How an antibody Fv meets a helical, lysine-rich face of a bacterial RNA-binding protein

The binder in this study, an antibody Fv, covers a face of its target built mostly from helices, with a few loop residues at the edges. This surface mixes oily patches, lysines and acidic residues, so a side chain that suits one spot can fail a short distance away. The target is an RNA-binding protein from Porphyromonas, and the sequence shown may be one domain of it. Both the structures and the binding outcomes described here were computed, not measured, and whether any of these designs really binds is unknown.

Target sequence: MQKRYPEKIGTVLKEWLEKEADFAEGVYQDKALQLFRKKMAPIAGHIKESSCRHNTLYVRMRSSAMAQMLRENKEQIMQSINEDLNYIAIEDIRIFN

Starting design, heavy chain then light chain: VH: QVQLVQSGAEVKKPGSSVKVSCKASGGSSFLPQVSWVRQAPGQGLEWMGWINPIIGRANYAQKFQGRVIITADESSNTAYMELNSLKSEDTAVYYCAKIKVYISKEKNSIEAASLDIWGQGTMVTVSS VL: DIVLTQTPLSLPVSLGDQASISCRSSQSLVDSDGNNLLHWYLQKPGQSPKLLIYKASDRESGVPDRFSGSGSGTDFTLKISRVEAEDLGVYFCSQAFYSPPFTFGAGTKLELK

In silico complex, binder last:
């Protein structure tokens, strides 16, 4: 999936973000995963594994109930992560049980 | 909420350097992207540069290119601004300010950026 | 470089007055989606600037509704419907659309008569 540079910030900020995205995509995805794990620390025991690739968090839950709870909150979680990074690092969360 | 706390006032001689610190606390576990902005006494605000601590890259206003160094230390959640070859006209209050990006949920796109949280400022006086 | 011109430079008021502050940009600040990328800050005496309004008209969290921003393109206005003592200080408009980013107007000092 092609990551779109933010077209609405203005020319200078757009140019810097384009350069950062080209250089630093893996770094932003690693930071997003670290943020996800820190934010989910209270329920870490319910998460079997997590990873991030292609701007998508992949999360395997130990139970269907916990998977559904996470699905119901995924938009809030993504917004929180992206706001902390000032970058759209995560475009989706895929949740499995 | 994020707070930015800056180092204390400094008195410097012309030709010397100053390094101002800006420590972030609260908010996320990462040091945010910050700009440095200065204000000479009785004057307006002048942008000096910006750093993205996630990749450690700074960008500078042309006026300050070659004299300013902006750095970040994520382990201490602290950004730094060093201004070299000080002149009397560098006498000013120096601010760090957090960059906030506004994201449209409907379009999943960035709409705008502002300086939403400012440090308390650091007075730097350059006199002989 | 882009120039932001504020008027007036000094605005004497009595508490309870309505105040109006103008910012004119040398270039249009409207983007392709119609967003006006102009912001307003208040610097109270002895304090750092504080964001009031972003995108010309959107109030930052915690900003009283007596503050309103309007305008489009090159001409922008900040209005205070009834000035309170805590509103005194210097108001700056700012843009982050053109290089160099975070360009500021010279400020408008709101002060008691």

Residues are numbered sequentially along each chain shown. In the starting model, the third heavy-chain CDR ran along the target's N82, N86 and I88. Heavy-chain I99 and V101 each made a backbone hydrogen bond to target N86, and heavy-chain I103 lay against N82 and I88. Heavy-chain W50 rested on target L13 and W16, heavy-chain F30 on K31 and L35, and heavy-chain I54 on Y28. Light-chain F97, S99 and P101 covered target G10, V12 and W16. Each variant below carried one or two replacements and was compared with the working design, the best one so far.

The first variant carried heavy-chain I110P, in the third CDR, and was predicted to bind more tightly. I110 had only grazed target I88, and P110 made an equally slight contact with K14. Away from the replacement, heavy-chain R57 gained a salt bridge with target E20. That pairing of opposite charges may have helped, but the contacts at position 110 itself explain little. P110 joined the working design.

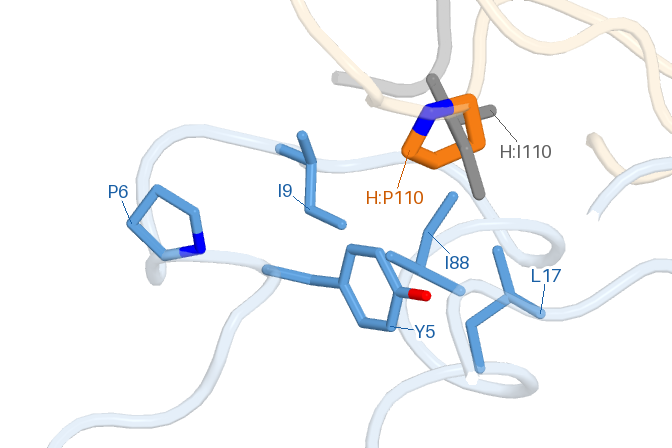
Heavy-chain I110P, with the old side chain in gray, the new one in orange and target residues including I9, L17 and I88 in blue. The close-ups each come from a single predicted structure, whose polar contacts are dashed; the text follows the consensus of the predictions, so the two can differ.

Next came heavy-chain I54R, in the second CDR, and computed binding went down sharply. I54 had pressed against target V27 and Y28, whereas R54 could not be placed with confidence. A charged arginine probably suits this largely nonpolar spot poorly. The working design kept I54.

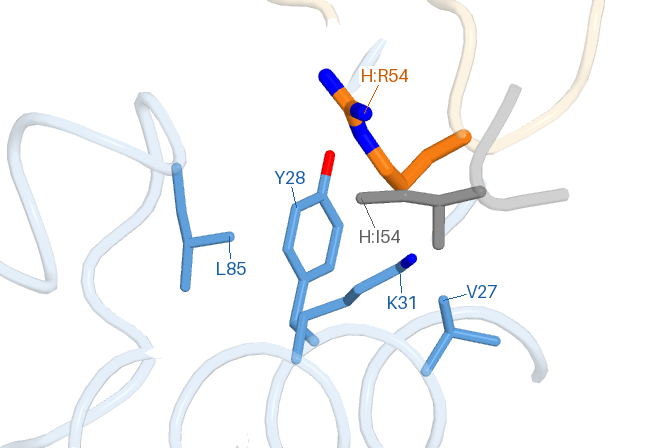
Heavy-chain I54R, drawn with target V27, Y28, K31 and L85.

One position along, heavy-chain I55M left predicted binding unchanged. I55 had touched target A24, and M55 reached both A24 and E20. Elsewhere, heavy-chain I54 met K31, K105 met E75, and I103 gained a backbone hydrogen bond to E83. Isoleucine and methionine are both nonpolar and similar in size, which may be why the exchange mattered so little. I55 was retained.

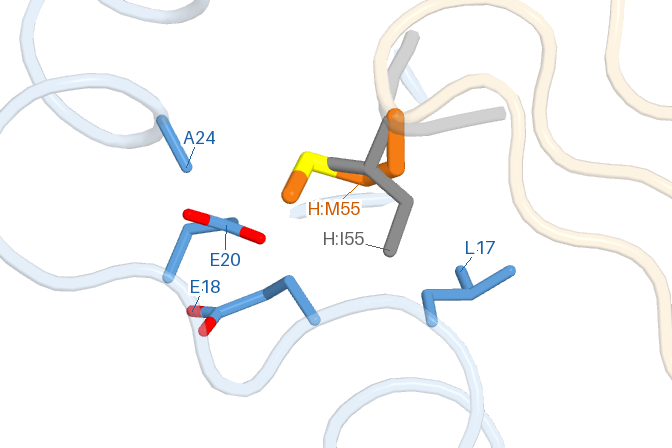
Heavy-chain I55M, with the old binder laid onto the new pose, beside target L17, E18, E20 and A24.

Two heavy-chain replacements, S29W and I99L, were then made together, and the pair was predicted to be neutral. S29 had a hydrogen bond to target K38; W29 instead spread over K31, Q34, L35 and K38. L99 kept the backbone hydrogen bond to N86 that I99 had made. The pose shifted, bringing heavy-chain F30 onto D84, N52 onto E20 and N59 onto W16, while the R57 salt bridge with E20 disappeared. The new contacts may have offset the lost ones. Neither replacement was carried forward.

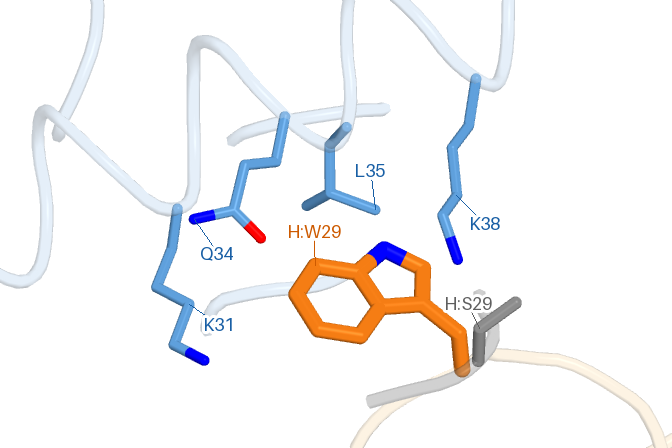
Heavy-chain S29W, drawn with target K31, Q34, L35 and K38.

Heavy-chain F30R and S104E, also tried as a pair, gave a modelled interaction no stronger or weaker than before. F30 had rested on target K31 and L35. R30 turned to other partners, with a salt bridge to D84, a hydrogen bond to that residue's backbone and contact with L85. Position 104 had no lasting target contact as serine or as glutamate. The attraction between arginine and D84 plausibly made up for the lost aromatic contact. The working design kept F30 and S104.

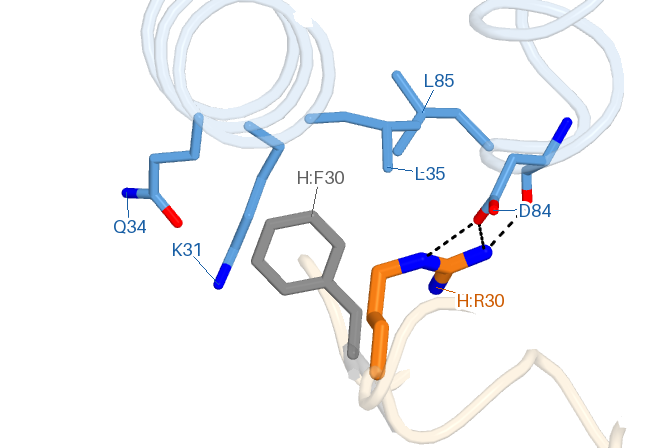
Heavy-chain F30R, shown with target K31, Q34, L35, D84 and L85.

Heavy-chain N108Y, in the third CDR, was likewise predicted to be neutral. N108 had touched target I88. The larger Y108 held that contact, added M78 and formed a hydrogen bond to E75. These extra contacts brought no predicted gain, and the model does not show why. N108 stayed.

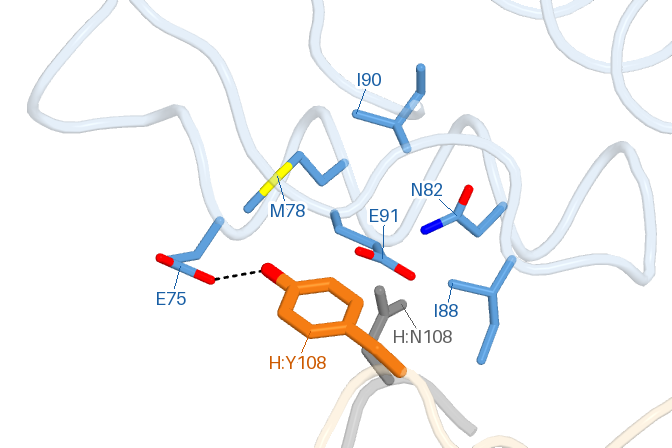
Heavy-chain N108Y, drawn with target E75, M78, N82, I88, I90 and E91.

On the light chain, D31L in the first CDR left computed binding where it was. D31 had no steady contact with the target, while L31 settled against K8 and I9. Heavy-chain I54 also gained contact with K31, K105 with E75, and I103 a backbone hydrogen bond to E83, but heavy-chain N108 came away from I88. Contact at the edge of the interface may simply add little. D31 was kept.

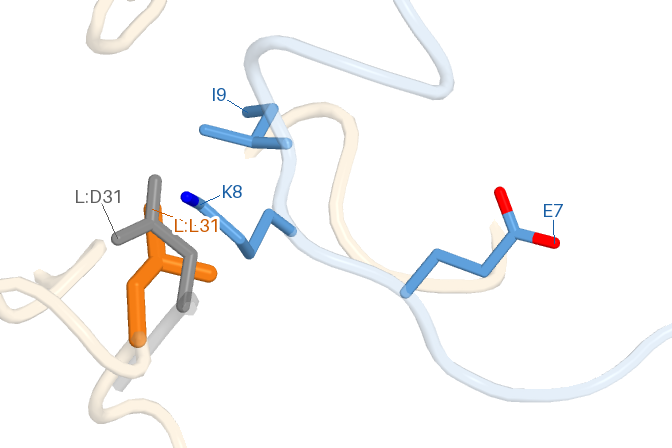
Light-chain D31L, with the old binder laid onto the new pose, near target E7, K8 and I9.

Heavy-chain I99G was predicted to be strongly deleterious. I99 had made a backbone hydrogen bond to target N86, but G99 only skimmed that residue. The neighboring backbone bond from heavy-chain V101 to N86 was lost as well, though heavy-chain I55 gained contact with Y28. Glycine has no side chain and is unusually flexible, so it may have held this stretch of loop less firmly. I99 remained.

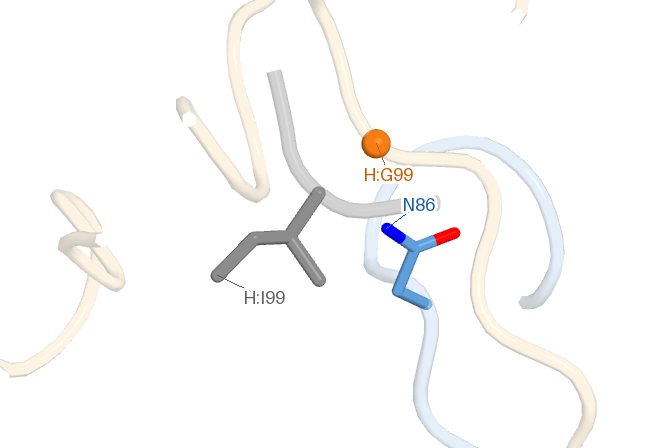
Heavy-chain I99G, shown beside target N86.

The following variant joined heavy-chain I103N to light-chain P101M, and predicted binding was reduced. I103 had lain against target N82 and I88; N103 kept only I88. Light-chain M101 gained contact with V12, L13 and W16, where P101 had made no steady contact. The pose shifted, light-chain F97 moved onto G10, and the R57 salt bridge with E20 was lost. Polar asparagine may fit poorly beside I88, but the pair cannot be separated here. Both original residues stayed.

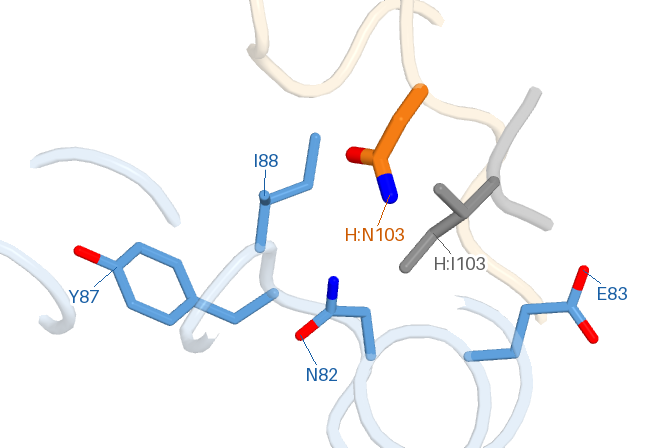
Heavy-chain I103N, drawn with target N82, E83, Y87 and I88.

Heavy-chain V101P was paired with light-chain Y98L, and the variant was predicted to bind far more weakly. V101 had touched target L13 and N86 and made a backbone hydrogen bond to N86. Neither P101 on the heavy chain nor L98 on the light chain could be placed with confidence. Proline's limited capacity for backbone hydrogen bonding is a likely contributor, though Y98L was never tested alone. Neither change was adopted.

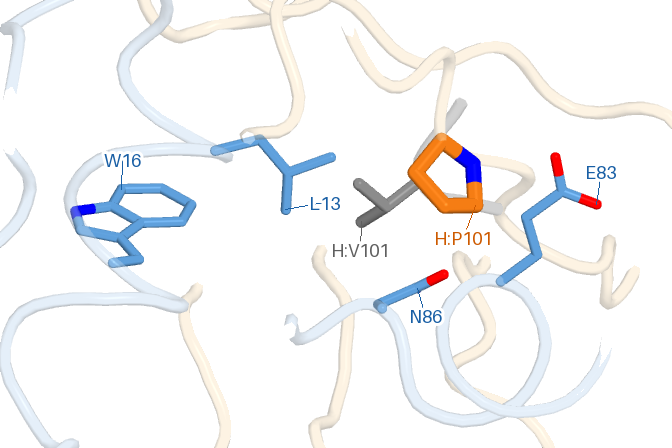
Heavy-chain V101P, shown with target L13, W16, E83 and N86.

Heavy-chain I103L and S109R were introduced together, and the modelled interaction got stronger. L103 touched target N82, N86, Y87 and I88, a wider set than I103 had reached. R109 lay along K14 despite their like charges, where S109 had only brushed I88. In a shifted pose, heavy-chain W50 gained L17 and E20, and N59 gained W16; the R57 salt bridge with E20 and the contact between N108 and I88 were lost. The broader nonpolar contact of L103 may have contributed, but the two effects cannot be divided. L103 and R109 joined P110 in the working design.

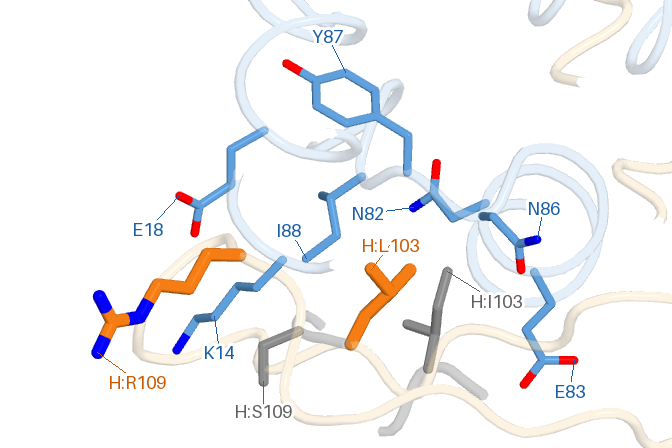
Heavy-chain I103L and S109R, drawn with target K14, E18, N82, E83, N86, Y87 and I88.

Light-chain P101Q, in the third CDR, left predicted binding unchanged. P101 had touched target W16, and Q101 had no steady contact. Light-chain F97 lost L13 and a backbone hydrogen bond with V12, and heavy-chain R109 left K14. In return, heavy-chain S28 formed hydrogen bonds to K39 and D84, and F30 reached D84. These gains may have balanced the losses. P101 was kept.

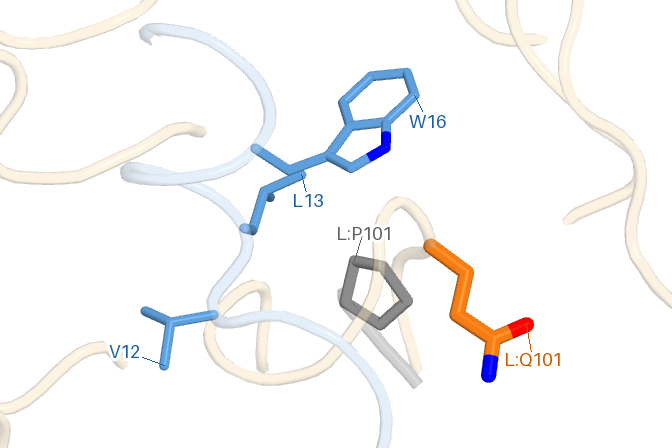
Light-chain P101Q, shown with target V12, L13 and W16.

With heavy-chain A113D, computed binding dropped steeply. Both A113 and D113 made only marginal contact with target L13. However, the pose shifted, heavy-chain W50 lost L17 and E20, and V101 lost L17, while light-chain P101 gained V12. A negative charge beside nonpolar L13 is probably unfavorable. A113 stayed in place.

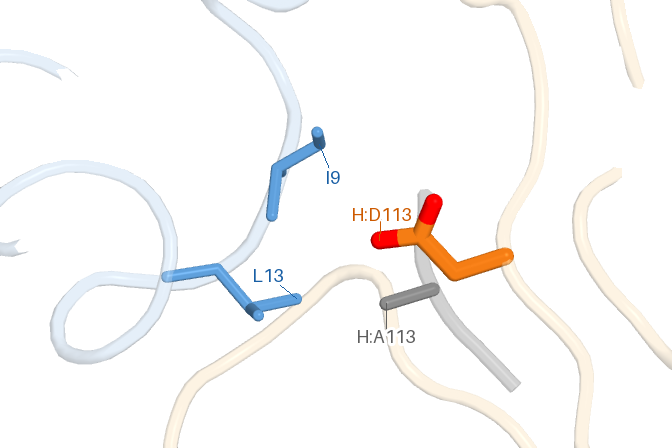
Heavy-chain A113D, beside target I9 and L13.

Heavy-chain F30E and K100E together were predicted to be strongly deleterious. F30 had covered target K31, L35 and K38, and K100 had lain at the margin of N86. Neither new glutamate could be placed with confidence. The contacts do not reveal which replacement did the harm, or why E30 failed to pair with the nearby lysines. Both were dropped.

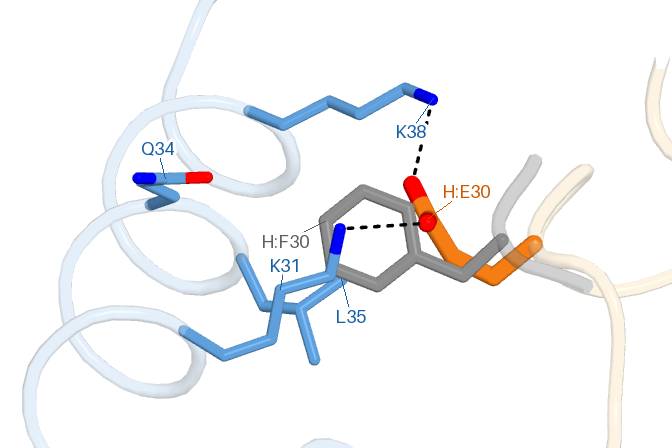
Heavy-chain F30E, drawn with target K31, Q34, L35 and K38.

Light-chain D33S and Y98F, tested as a pair, were predicted to bind more weakly. D33 had formed a salt bridge with target K14, and S33 had no steady contact. Y98 had touched G10 and T11; F98 kept only T11. Heavy-chain R109 also left K14, while N108 regained I88. Losing the opposite charge facing K14 may explain part of the drop, but the pair leaves this unsettled. D33 and Y98 were retained.

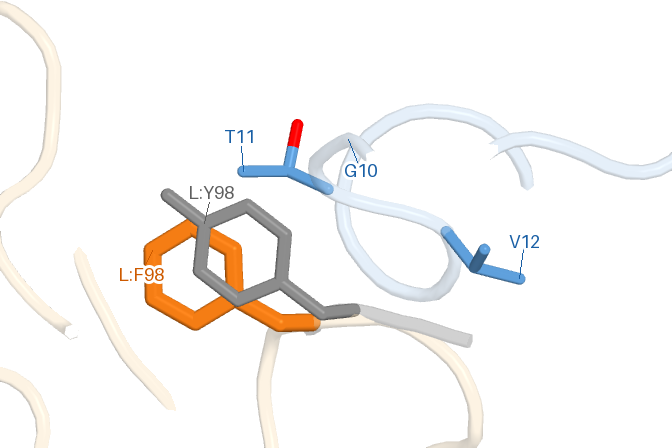
Light-chain Y98F, shown with target G10, T11 and V12.

Light-chain P101I was predicted to be deleterious. As with Q101, the contact with target W16 vanished, so that loss alone does not explain the result. Here the pose also shifted, and heavy-chain W50 lost L13, L17 and E20. Small gains by heavy-chain N108 on I88, heavy-chain P110 on L13 and light-chain D31 on I9 may not have compensated for a displaced tryptophan. P101 stayed.

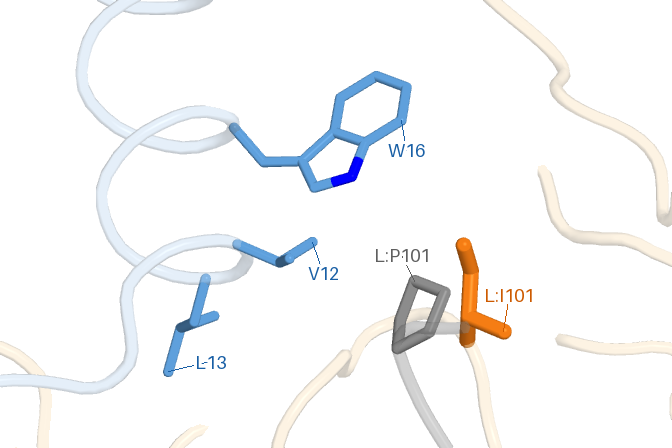
Light-chain P101I, drawn with target V12, L13 and W16.

Heavy-chain K105Y improved predicted binding. K105 had barely met target I88, whereas Y105 lay against both Q79 and I88. Heavy-chain S28 gained hydrogen bonds to K39 and D84, and S29 a backbone hydrogen bond to K38. Some contacts were lost: V101 with L17, L103 with N86, and a backbone hydrogen bond between light-chain F97 and L13. An aromatic ring probably suits nonpolar I88 better than a charged lysine. Y105 entered the working design.

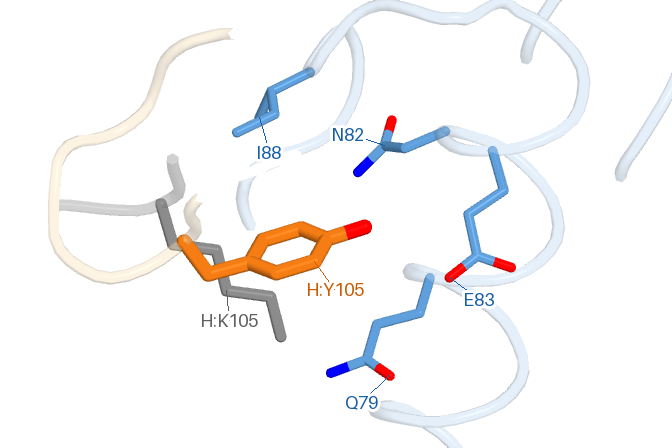
Heavy-chain K105Y, shown with target Q79, N82, E83 and I88.

Heavy-chain N59R was combined with light-chain P101L, and predicted binding was reduced. R59 made firmer contact with target W16 than N59 had, while L101 lost the faint touch on L13 that P101 had made. Heavy-chain V101 gained L17, but S29 lost its backbone hydrogen bond to K38. The contacts do not settle which replacement was responsible. Neither was kept.

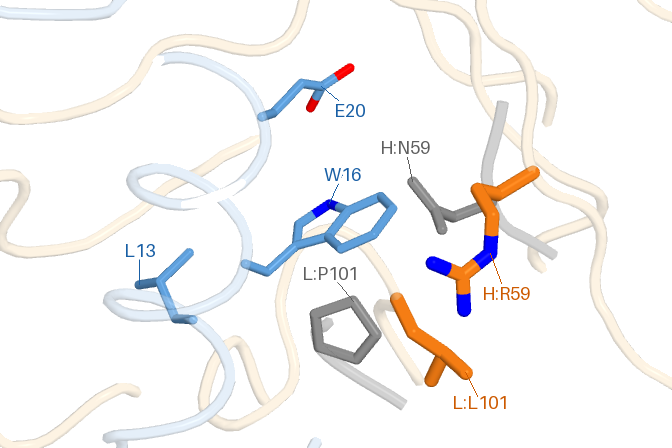
Heavy-chain N59R and light-chain P101L, drawn with target L13, W16 and E20.

The best design overall was therefore the one with heavy-chain I103L, K105Y, S109R and I110P, and it was predicted to bind far more tightly than the start.

Final design, heavy chain then light chain: VH: QVQLVQSGAEVKKPGSSVKVSCKASGGSSFLPQVSWVRQAPGQGLEWMGWINPIIGRANYAQKFQGRVIITADESSNTAYMELNSLKSEDTAVYYCAKIKVYLSYEKNRPEAASLDIWGQGTMVTVSS VL: DIVLTQTPLSLPVSLGDQASISCRSSQSLVDSDGNNLLHWYLQKPGQSPKLLIYKASDRESGVPDRFSGSGSGTDFTLKISRVEAEDLGVYFCSQAFYSPPFTFGAGTKLELK

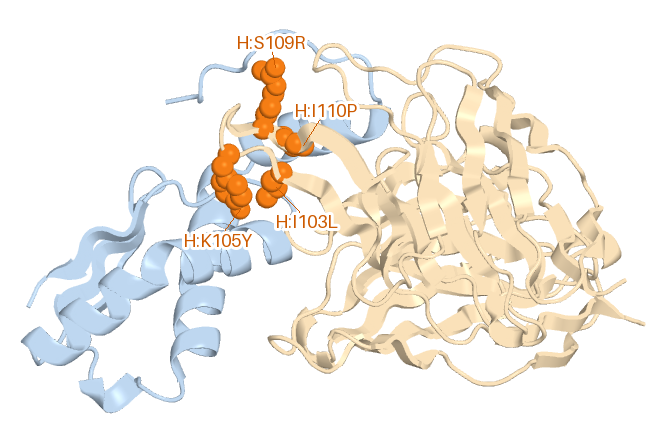
The whole final complex, with the target in pale blue, the binder in pale orange and the side chains that differ from the start as orange spheres.

What the predictions favor on this target is a third heavy-chain CDR held firmly against N86, with nonpolar and aromatic side chains beside it. In the final model, heavy-chain I99 and V101 both make backbone hydrogen bonds to N86. Position 99 tolerated leucine, in a paired variant, but not glycine; proline at 101 accompanied a large predicted loss, also in a pair. Leucine at 103 covers N82, Y87 and I88, and tyrosine at 105 covers Q79 and I88. Of these two, only the tyrosine was shown to help by itself.

The second heavy-chain CDR calls for nonpolar side chains at 54 and 55, near Y28 and E20, and the predictions speak strongly against arginine at 54. Heavy-chain W50, on L13 and W16, is worth keeping undisturbed, as is the small A113 beside L13, where aspartate was predicted to be very costly. At position 30, phenylalanine fits near L35 and D84, and arginine was tolerated in a pair; glutamate is a poor bet, though it was tested only alongside K100E.

On the light chain, proline at 101 remains the safest choice. Glutamine was neutral there, isoleucine was worse, and methionine and leucine appeared only in weaker paired variants. Keeping D33 and Y98 is also prudent, although their separate roles are unresolved. Finally, added contact is no guarantee of gain: larger side chains at heavy-chain 29 and 108 and light-chain 31 all reached more of the target without improving predicted binding.